Client: What surface of the target does the binder cover? The target is a DUF306 domain-containing protein from Gammaproteobacteria, and the binder is an 82-residue minibinder.

Target sequence: MTHKRHYFWLAATIGLLASAYLNAQGEDSSPLENTSWQLVEIKSSSGAVQRPGNPENYLLRFRLNGRAQITADCNEAGATWDHEGNSLRLTELVTTRKLCVAPSLFNFFIMHLQNTRQVELGTERLTLSAENRMAELIFEPYVFTPSF

Starting binder: QEEEEYERFNQSSFFESLIQEIAQQSDDAALRAAAEELLRQQRDNARDGAGGGDDDEYVFRLDSSFMRDFFRLYDRFFAAQQ

Modelled complex:
């Protein structure tokens, strides 16, 4: 006799209630809200590509109330995000300025975030671009992996 | 207890640091010279643009010519890092 199948159905009903609660939180919000992204490459208009050694050191997280939480190598930053259609701006940016171990993409990442004007949200990809598409930041979803 | 200090983003200071980092990491004298010239132009633009905006606004503007020159410097630097 497998008791786990019966408990599985009960757990499914509880999961449905939690999903309904989450769905009620913000229909008038951007699809970016409550999403987290890790940088996989910086691409210039010439096609030159730079990749972080560890994408988890370059995070962009869109929090509630227009707050952005940013991890940039050994530094942390915060900003206000504003998204309408294909337009994205990060304003009121503040950041720590520790000297990270070279080589670091910290300065380039922060500069590109500050100069972001356009966004493209794809299935498994977020692309942020400067106004003239002089450079792009390419992200994939940040996947949290618990240690235990 | 050591606190992490956050600084408001300042475009002139940030671009200065970024261009200086490019110059420091480059073995190419022509690239260093280009970085130093762009830094000088950035300082001139910041001085001309300091006009009395809001406290929380950076009135300094980066025109499209400067940004184009900066991204060309940036591309040369990244290509050399291969």
């Amino acid at each position: 006799m497998t008791h786990k199948r019966h408990y599985f159905w009960l757990a499914a009903t509880i999961g449905l209630l939690a999903s309904a609660y989450l769905n009620a939180q913000g229909e008038d919000s951007s699809p970016l809200e409550n999403t987290s992204w890790q940088l996989v490459e910086i691409k210039s208009s010439s096609g030159a590509v730079q990749r972080p050694g560890n994408p988890e050191n370059y995070l962009l997280r869109f929090r509630l109330n227009g707050r952005a939480q940013i991890t940039a190598d050994c530094n942390e930053a915060g900003a206000t995000w504003d998204h309408e259609g294909n337009s994205l701006r990060l304003t009121e940016l503040v950041t720590t300025r520790k000297l990270c171990v070279a080589p670091s993409l910290f300065n380039f990442f922060i500069m590109h975030l500050q100069n972001t004007r356009q966004v493209e949200l794809g299935t498994e990809r977020l692309t942020l671009s400067a106004e003239n598409r002089m450079a792009e930041l390419i992200f994939e979803p940040y996947v949290f992996t618990p240690s235990f | 207890q050591e606190e992490e200090e956050y600084e408001r983003f300042n475009q002139s200071s940030f671009f200065e640091s970024l261009i200086q980092e490019i110059a420091q990491q480059s073995d190419d004298a022509a690239l260093r010279a280009a970085a130093e010239e762009l830094l000088r132009q950035q300082r001139d633009n910041a001085r001309d643009g300091a006009g009395g905006g809001d406290d929380d606004e950076y009135v300094f503007r980066l025109d499209s010519s400067f940004m184009r020159d900066f991204f060309r410097l940036y591309d040369r630097f990244f290509a050399a890092q291969q």

Consultant: It covers a largely hydrophobic target helix bearing F108, I110 and M111, plus neighbouring loops and strands. The binder's first helix runs past target L93 and T95, while its third reaches S44, S46 and Q50. Every structure and binding outcome here is computed, not measured.

Client: The first round swaps E to Q at position 21 and F to I at position 78. Is the prediction stronger, weaker or unchanged?

Consultant: Stronger, so both are kept. Binder E21 only grazes the target, whereas neutral Q21 hydrogen-bonds to the backbone of target S104 and rests against F108. Binder I78 gives up the old ring's contacts with target L105 and F108, keeps Q50, and gains S44, A48 and V49. Either swap could be responsible.

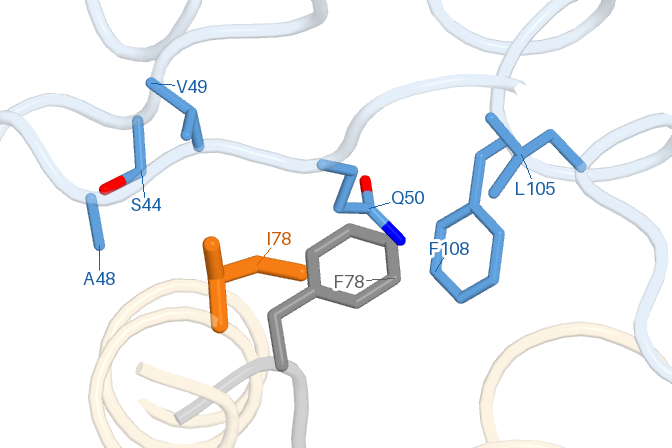
F to I at position 78 near target S44, A48, V49 and Q50, with the old side chain gray, the new one orange and target residues blue. Each close-up shows one of several predicted models, with close polar atoms joined by dashes; the description keeps to bonds found in a majority of the models.

Client: Does E to K at position 7 bind better or worse than the best design so far?

Consultant: Worse, in the prediction. Binder E7 makes a backbone-to-backbone hydrogen bond with target T95, and with lysine the complex cannot be placed reliably. Charge reversal may matter, but a backbone bond doesn't explain a side-chain preference.

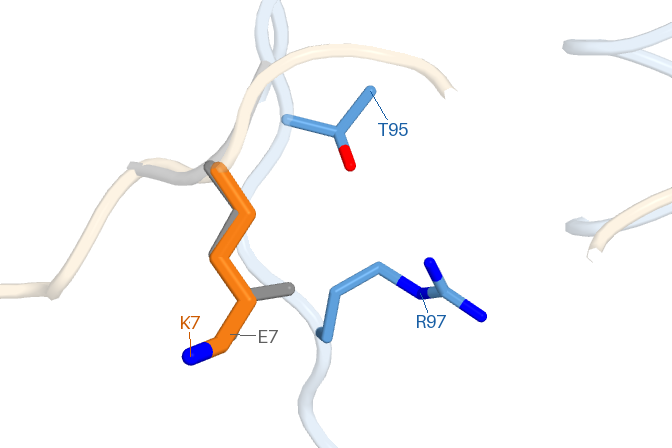
E to K at position 7, beside target T95 and R97.

Client: True or false: F to S at position 14, with Q to M at position 21, boosts affinity.

Consultant: False; predicted affinity falls, and the binding arrangement becomes uncertain. Binder F14 lies against target R97, F106, N107 and I110, which a small polar serine could hardly cover. Methionine's side chain also cannot reproduce Q21's hydrogen bond to target S104, so both are suspects.

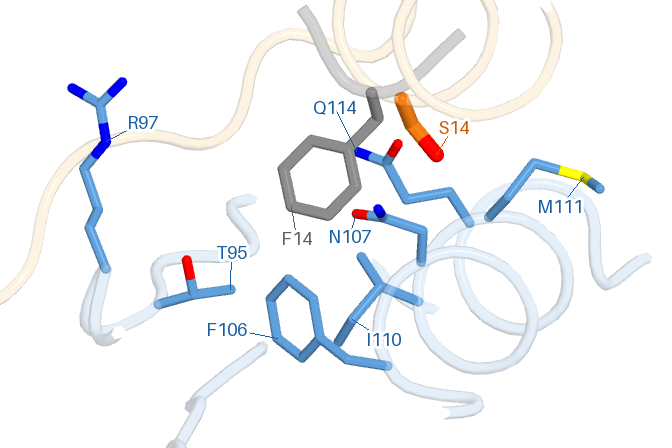
F to S at position 14, among target R97, F106, N107 and I110.

Client: How would you classify F to M at position 9: stronger, weaker or no change?

Consultant: No real change is predicted, so F9 stays. Methionine keeps the backbone bond to target L93 and the contacts with L93, I110 and Q114. A flexible hydrophobic chain apparently serves about as well as the ring.

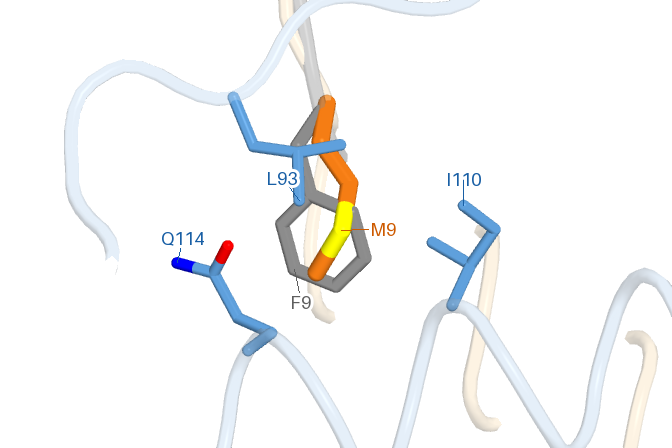
F to M at position 9, beside target L93, I110 and Q114.

Client: Is E to S at position 7, with D to T at position 75, better or worse?

Consultant: Computed binding is worse, with no trustworthy placement. Binder E7 has its backbone bond to target T95, and D75 hydrogen-bonds to target S44, S45 and S46. A carboxylate suits those serine hydroxyls, and threonine may be a poor substitute, though position 7 could equally be to blame.

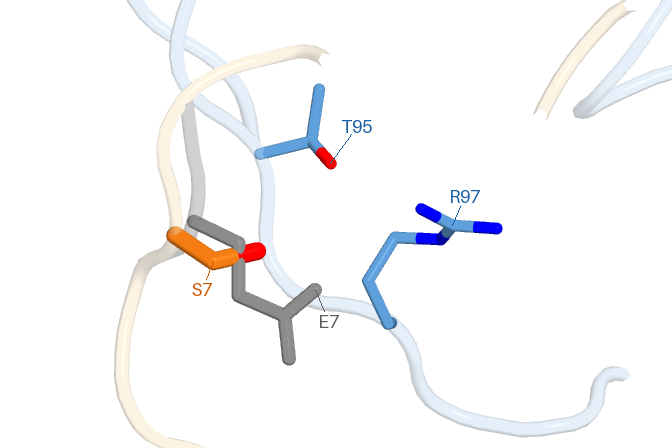
E to S at position 7, near target T95 and R97.

Client: True or false: L to A at position 18 raises affinity.

Consultant: True; predicted affinity rises greatly, and A18 is carried forward. Leucine touches target N107, F108 and M111, while alanine touches only F108. Yet binder F14 gains target L93 and Q114, and binder S17 gains N107. I infer that the smaller side chain lets the helix settle more favorably, even though binder E4 loses its salt bridge to target K98 and F9 its backbone bond to L93.

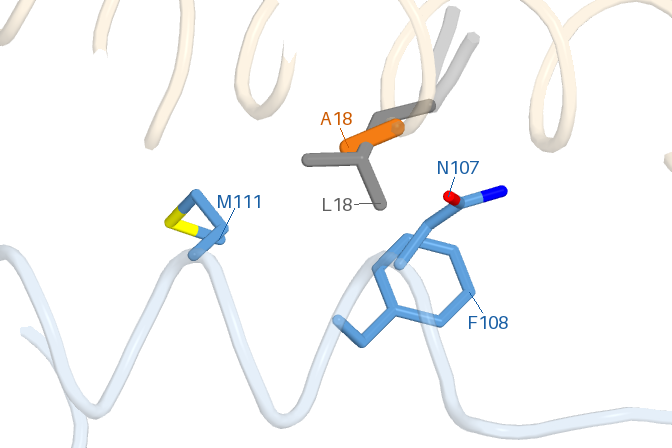
L to A at position 18, facing target N107, F108 and M111.

Client: Stronger, weaker or unchanged for Q to R at position 11?

Consultant: Stronger, as modelled, and R11 joins the best design so far. It keeps glutamine's contact with target Q114 and adds a hydrogen bond to N115. Arginine's reach and hydrogen-bond donors seem to outweigh having the like charge of target R117 nearby.

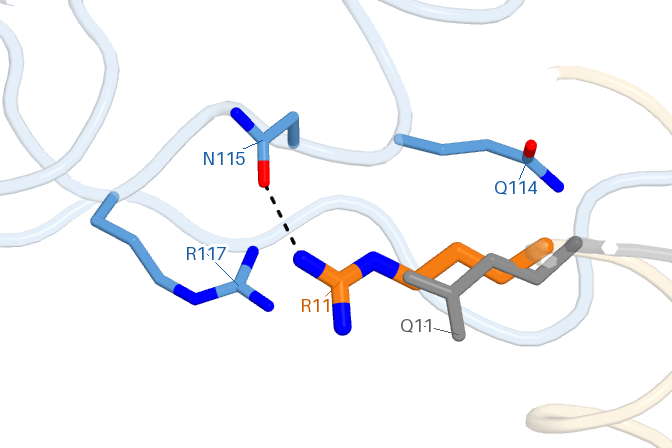
Q to R at position 11, with target Q114, N115 and R117.

Client: Does R to Q at position 11, with F to G at position 77, come out better or worse?

Consultant: Far worse, by prediction. Binder Q11 loses the bond to target N115, and G77 loses the ring's contact with target F108. The fall is larger than the previous round's gain, suggesting that glycine adds its own cost, perhaps by exposing F108 and loosening the binder's third helix.

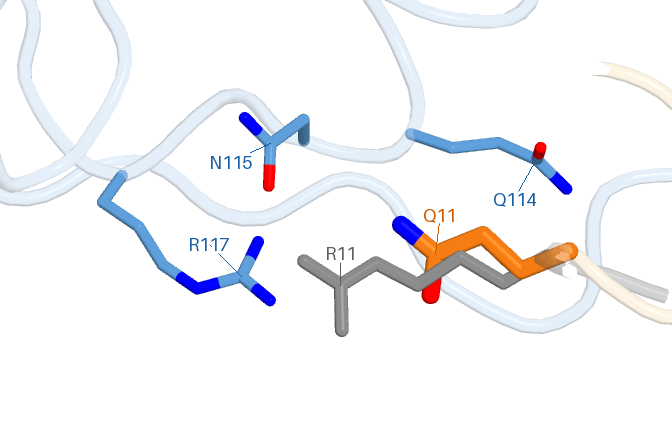
R to Q at position 11, with target Q114, N115 and R117.

Client: True or false: S to A at position 13, with D to S at position 75, improves affinity.

Consultant: False; expected affinity drops. Alanine has no hydroxyl to keep binder S13's hydrogen bond to target R97. Binder S75 bonds to target S45 in place of aspartate's bonds to S44 and S46. Polar contacts thin out at both sites, so I can't separate their effects.

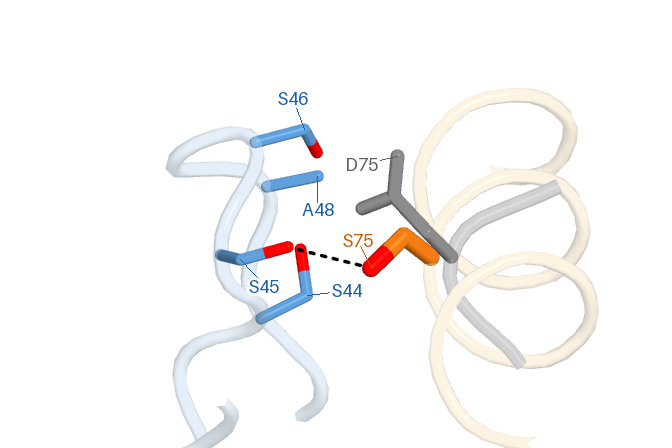
D to S at position 75, by target S44, S45 and S46.

Client: Where do S to L at position 13 and F to L at position 14 fall: stronger, weaker or unchanged?

Consultant: Weaker, in the model. Binder L13 merely brushes target R97, where serine makes a hydrogen bond. Binder L14 retains target I110 and M111 and adds Q114, but loses T95, R97 and F106. Hydrophobicity alone may not replace a broad ring, though the lost bond could also account for it.

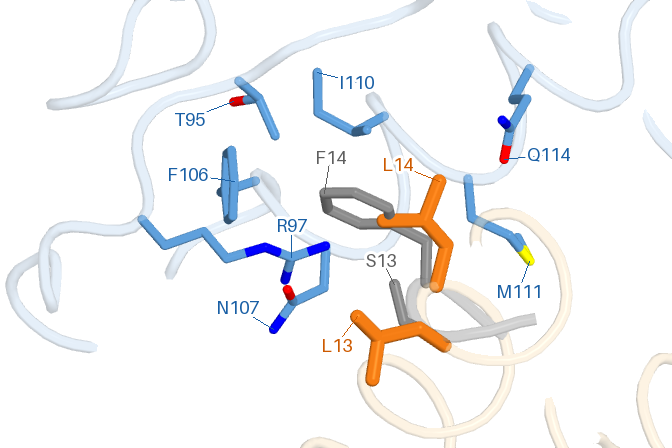
F to L at position 14 and S to L at position 13, near target R97, F106, I110 and M111.

Client: Better or worse with Y to Q at position 74?

Consultant: Predicted binding is far worse. Glutamine preserves binder Y74's hydrogen bonds to target Q50 and H112, but not its packing against Q50, F108 and H112. Since this swap comes alone, it is good evidence that the aromatic ring matters beyond the bonds it delivers.

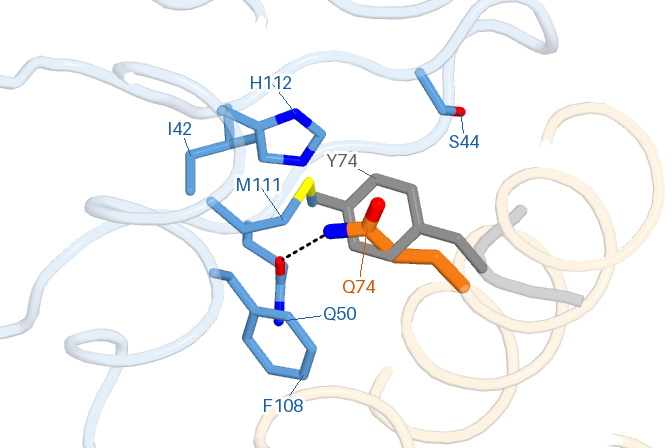
Y to Q at position 74, among target Q50, F108 and H112.

Client: True or false: Y to T at position 6, with N to Q at position 10, strengthens binding.

Consultant: False; computed affinity stays about level, and neither is adopted. Binder Y6 only skims target V94, so threonine's lack of steady contact gives up little. Binder Q10 loses asparagine's bond to the backbone of target L93 and just brushes L93 and Q114, suggesting that bond is dispensable.

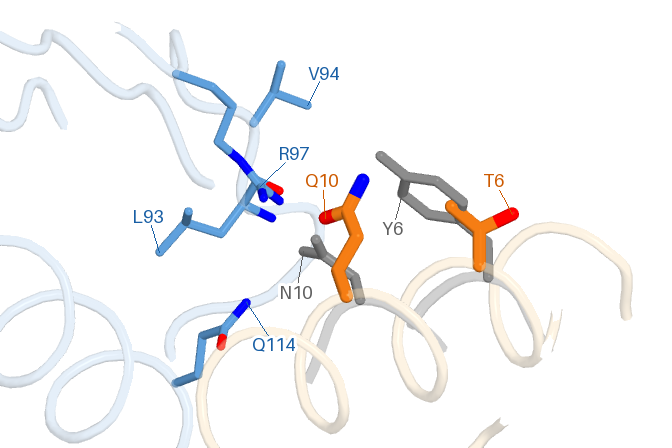
N to Q at position 10 and Y to T at position 6, near target L93, V94 and Q114.

Client: Stronger, weaker or no change for F to V at position 14 with F to M at position 71?

Consultant: Weaker is the prediction. Binder V14 reaches only target I110 and M111, dropping T95, R97 and F106. Binder M71 keeps target M134 but loses H112 and A135. Each replacement covers less surface than its ring, and either could drive the decline.

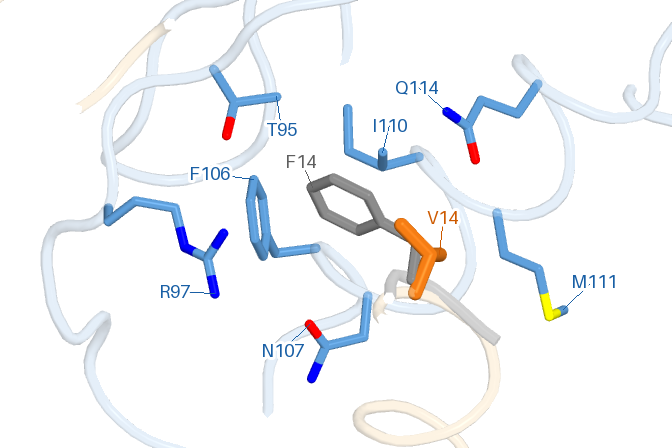
F to V at position 14, near target T95, R97, F106, I110 and M111.

Client: Is F to I at position 15, with F to Q at position 77, better or worse?

Consultant: Far worse in the model, which finds no dependable way to dock it. Binder F15 normally meets target M111 and N115, and F77 meets F108. Removing both rings plausibly weakens the hold on the target helix from both sides, but there are no reliable new contacts to check.

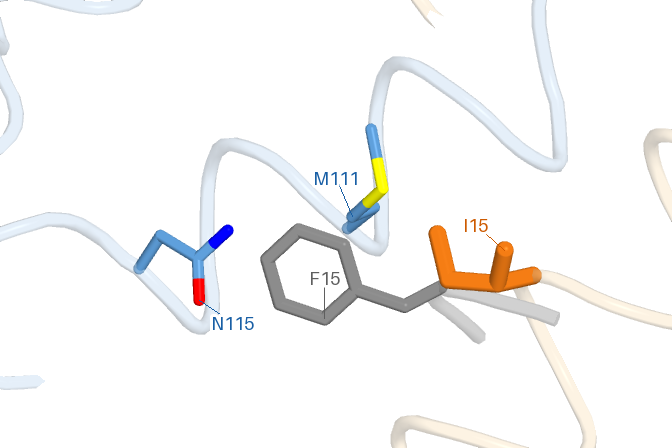
F to I at position 15, beside target M111 and N115.

Client: True or false: N to R at position 10, with S to A at position 17, increases affinity.

Consultant: True; modelled affinity goes up, and both are kept. Binder R10 trades the bond to target L93's backbone for contact with E92, whose negative charge may suit it. Binder A17 has less contact with target N107 than serine does, though alanine favors a helix. Binder A18 also gains target M111, while F14 shifts from R97 and F106 toward L93 and Q114. The credit can't be divided.

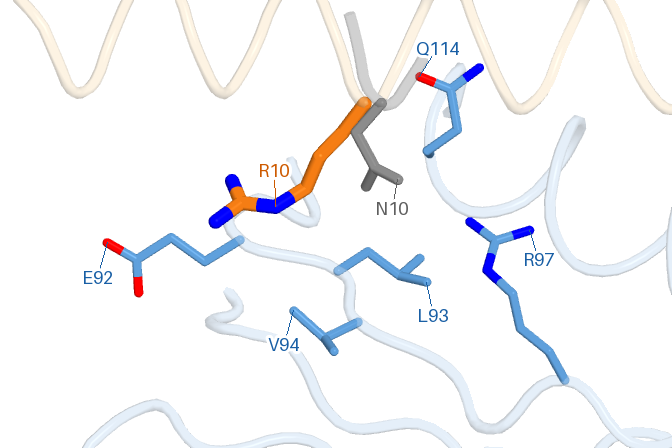
N to R at position 10, near target E92 and L93.

Client: Which way does F to V at position 15 go: stronger, weaker or unchanged?

Consultant: Weaker, by prediction. The short valine still touches target M111 but no longer N115, and binder Y74 loses its hydrogen bond to target H112. The ring may both span the target helix and help position the rest of the interface.

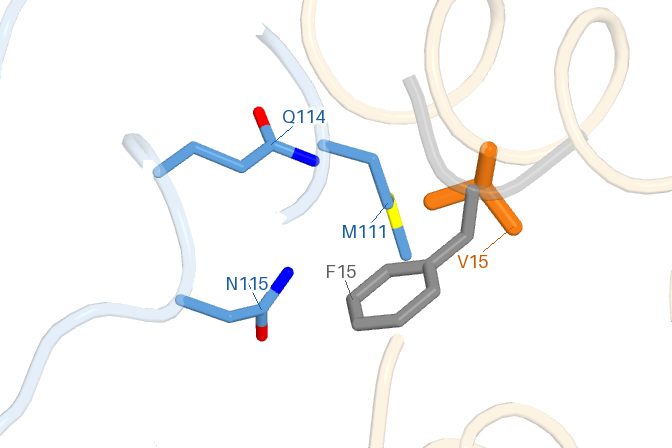
F to V at position 15, with target M111, Q114 and N115.

Client: Better or worse for F to V at position 15 together with M to L at position 67?

Consultant: Expected binding is far worse. Valine brings the same losses as before. Binder M67 lightly touches target N115 and M134, and leucine keeps only N115. The steeper fall than with valine alone implicates L67, although such faint contacts don't explain why.

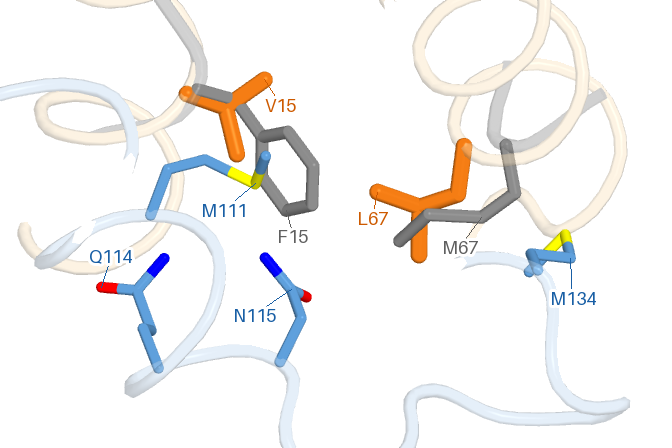
F to V at position 15 and M to L at position 67, near target M111, N115 and M134.

Client: Which design comes out best overall?

Consultant: The one carrying R10, R11, A17, A18, Q21 and I78. It is predicted to bind far better than the start, with a confidently modelled interface.

Final binder: QEEEEYERFRRSSFFEAAIQQIAQQSDDAALRAAAEELLRQQRDNARDGAGGGDDDEYVFRLDSSFMRDFFRLYDRFIAAQQ

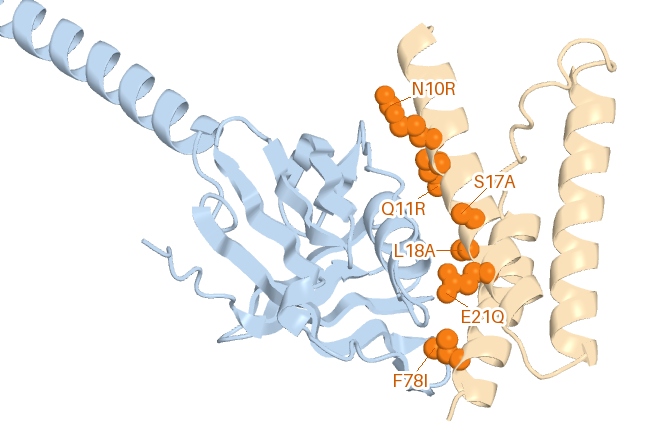
The final complex, with the target pale blue, the binder pale orange and side chains that differ from the start as orange spheres.

Client: So what does this target want from a binder?

Consultant: The predictions favor aromatic rings around the target's hydrophobic helix, with room left at binder position 18, where alanine beats leucine. Single swaps support binder Y74 against target F108 and H112, and F15 against M111 and N115. Paired swaps suggest keeping F14, F71 and F77 too.

At the edges, they favor binder R11 bonding to target N115. With less certainty, they favor R10 near target E92, Q21 at S104, D75 at the serine loop and I78 against A48 and V49, along with A17. Avoid shrinking the interface rings, putting lysine at position 7 or, probably, leucine at 67, and assuming that preserved hydrogen bonds make up for lost packing.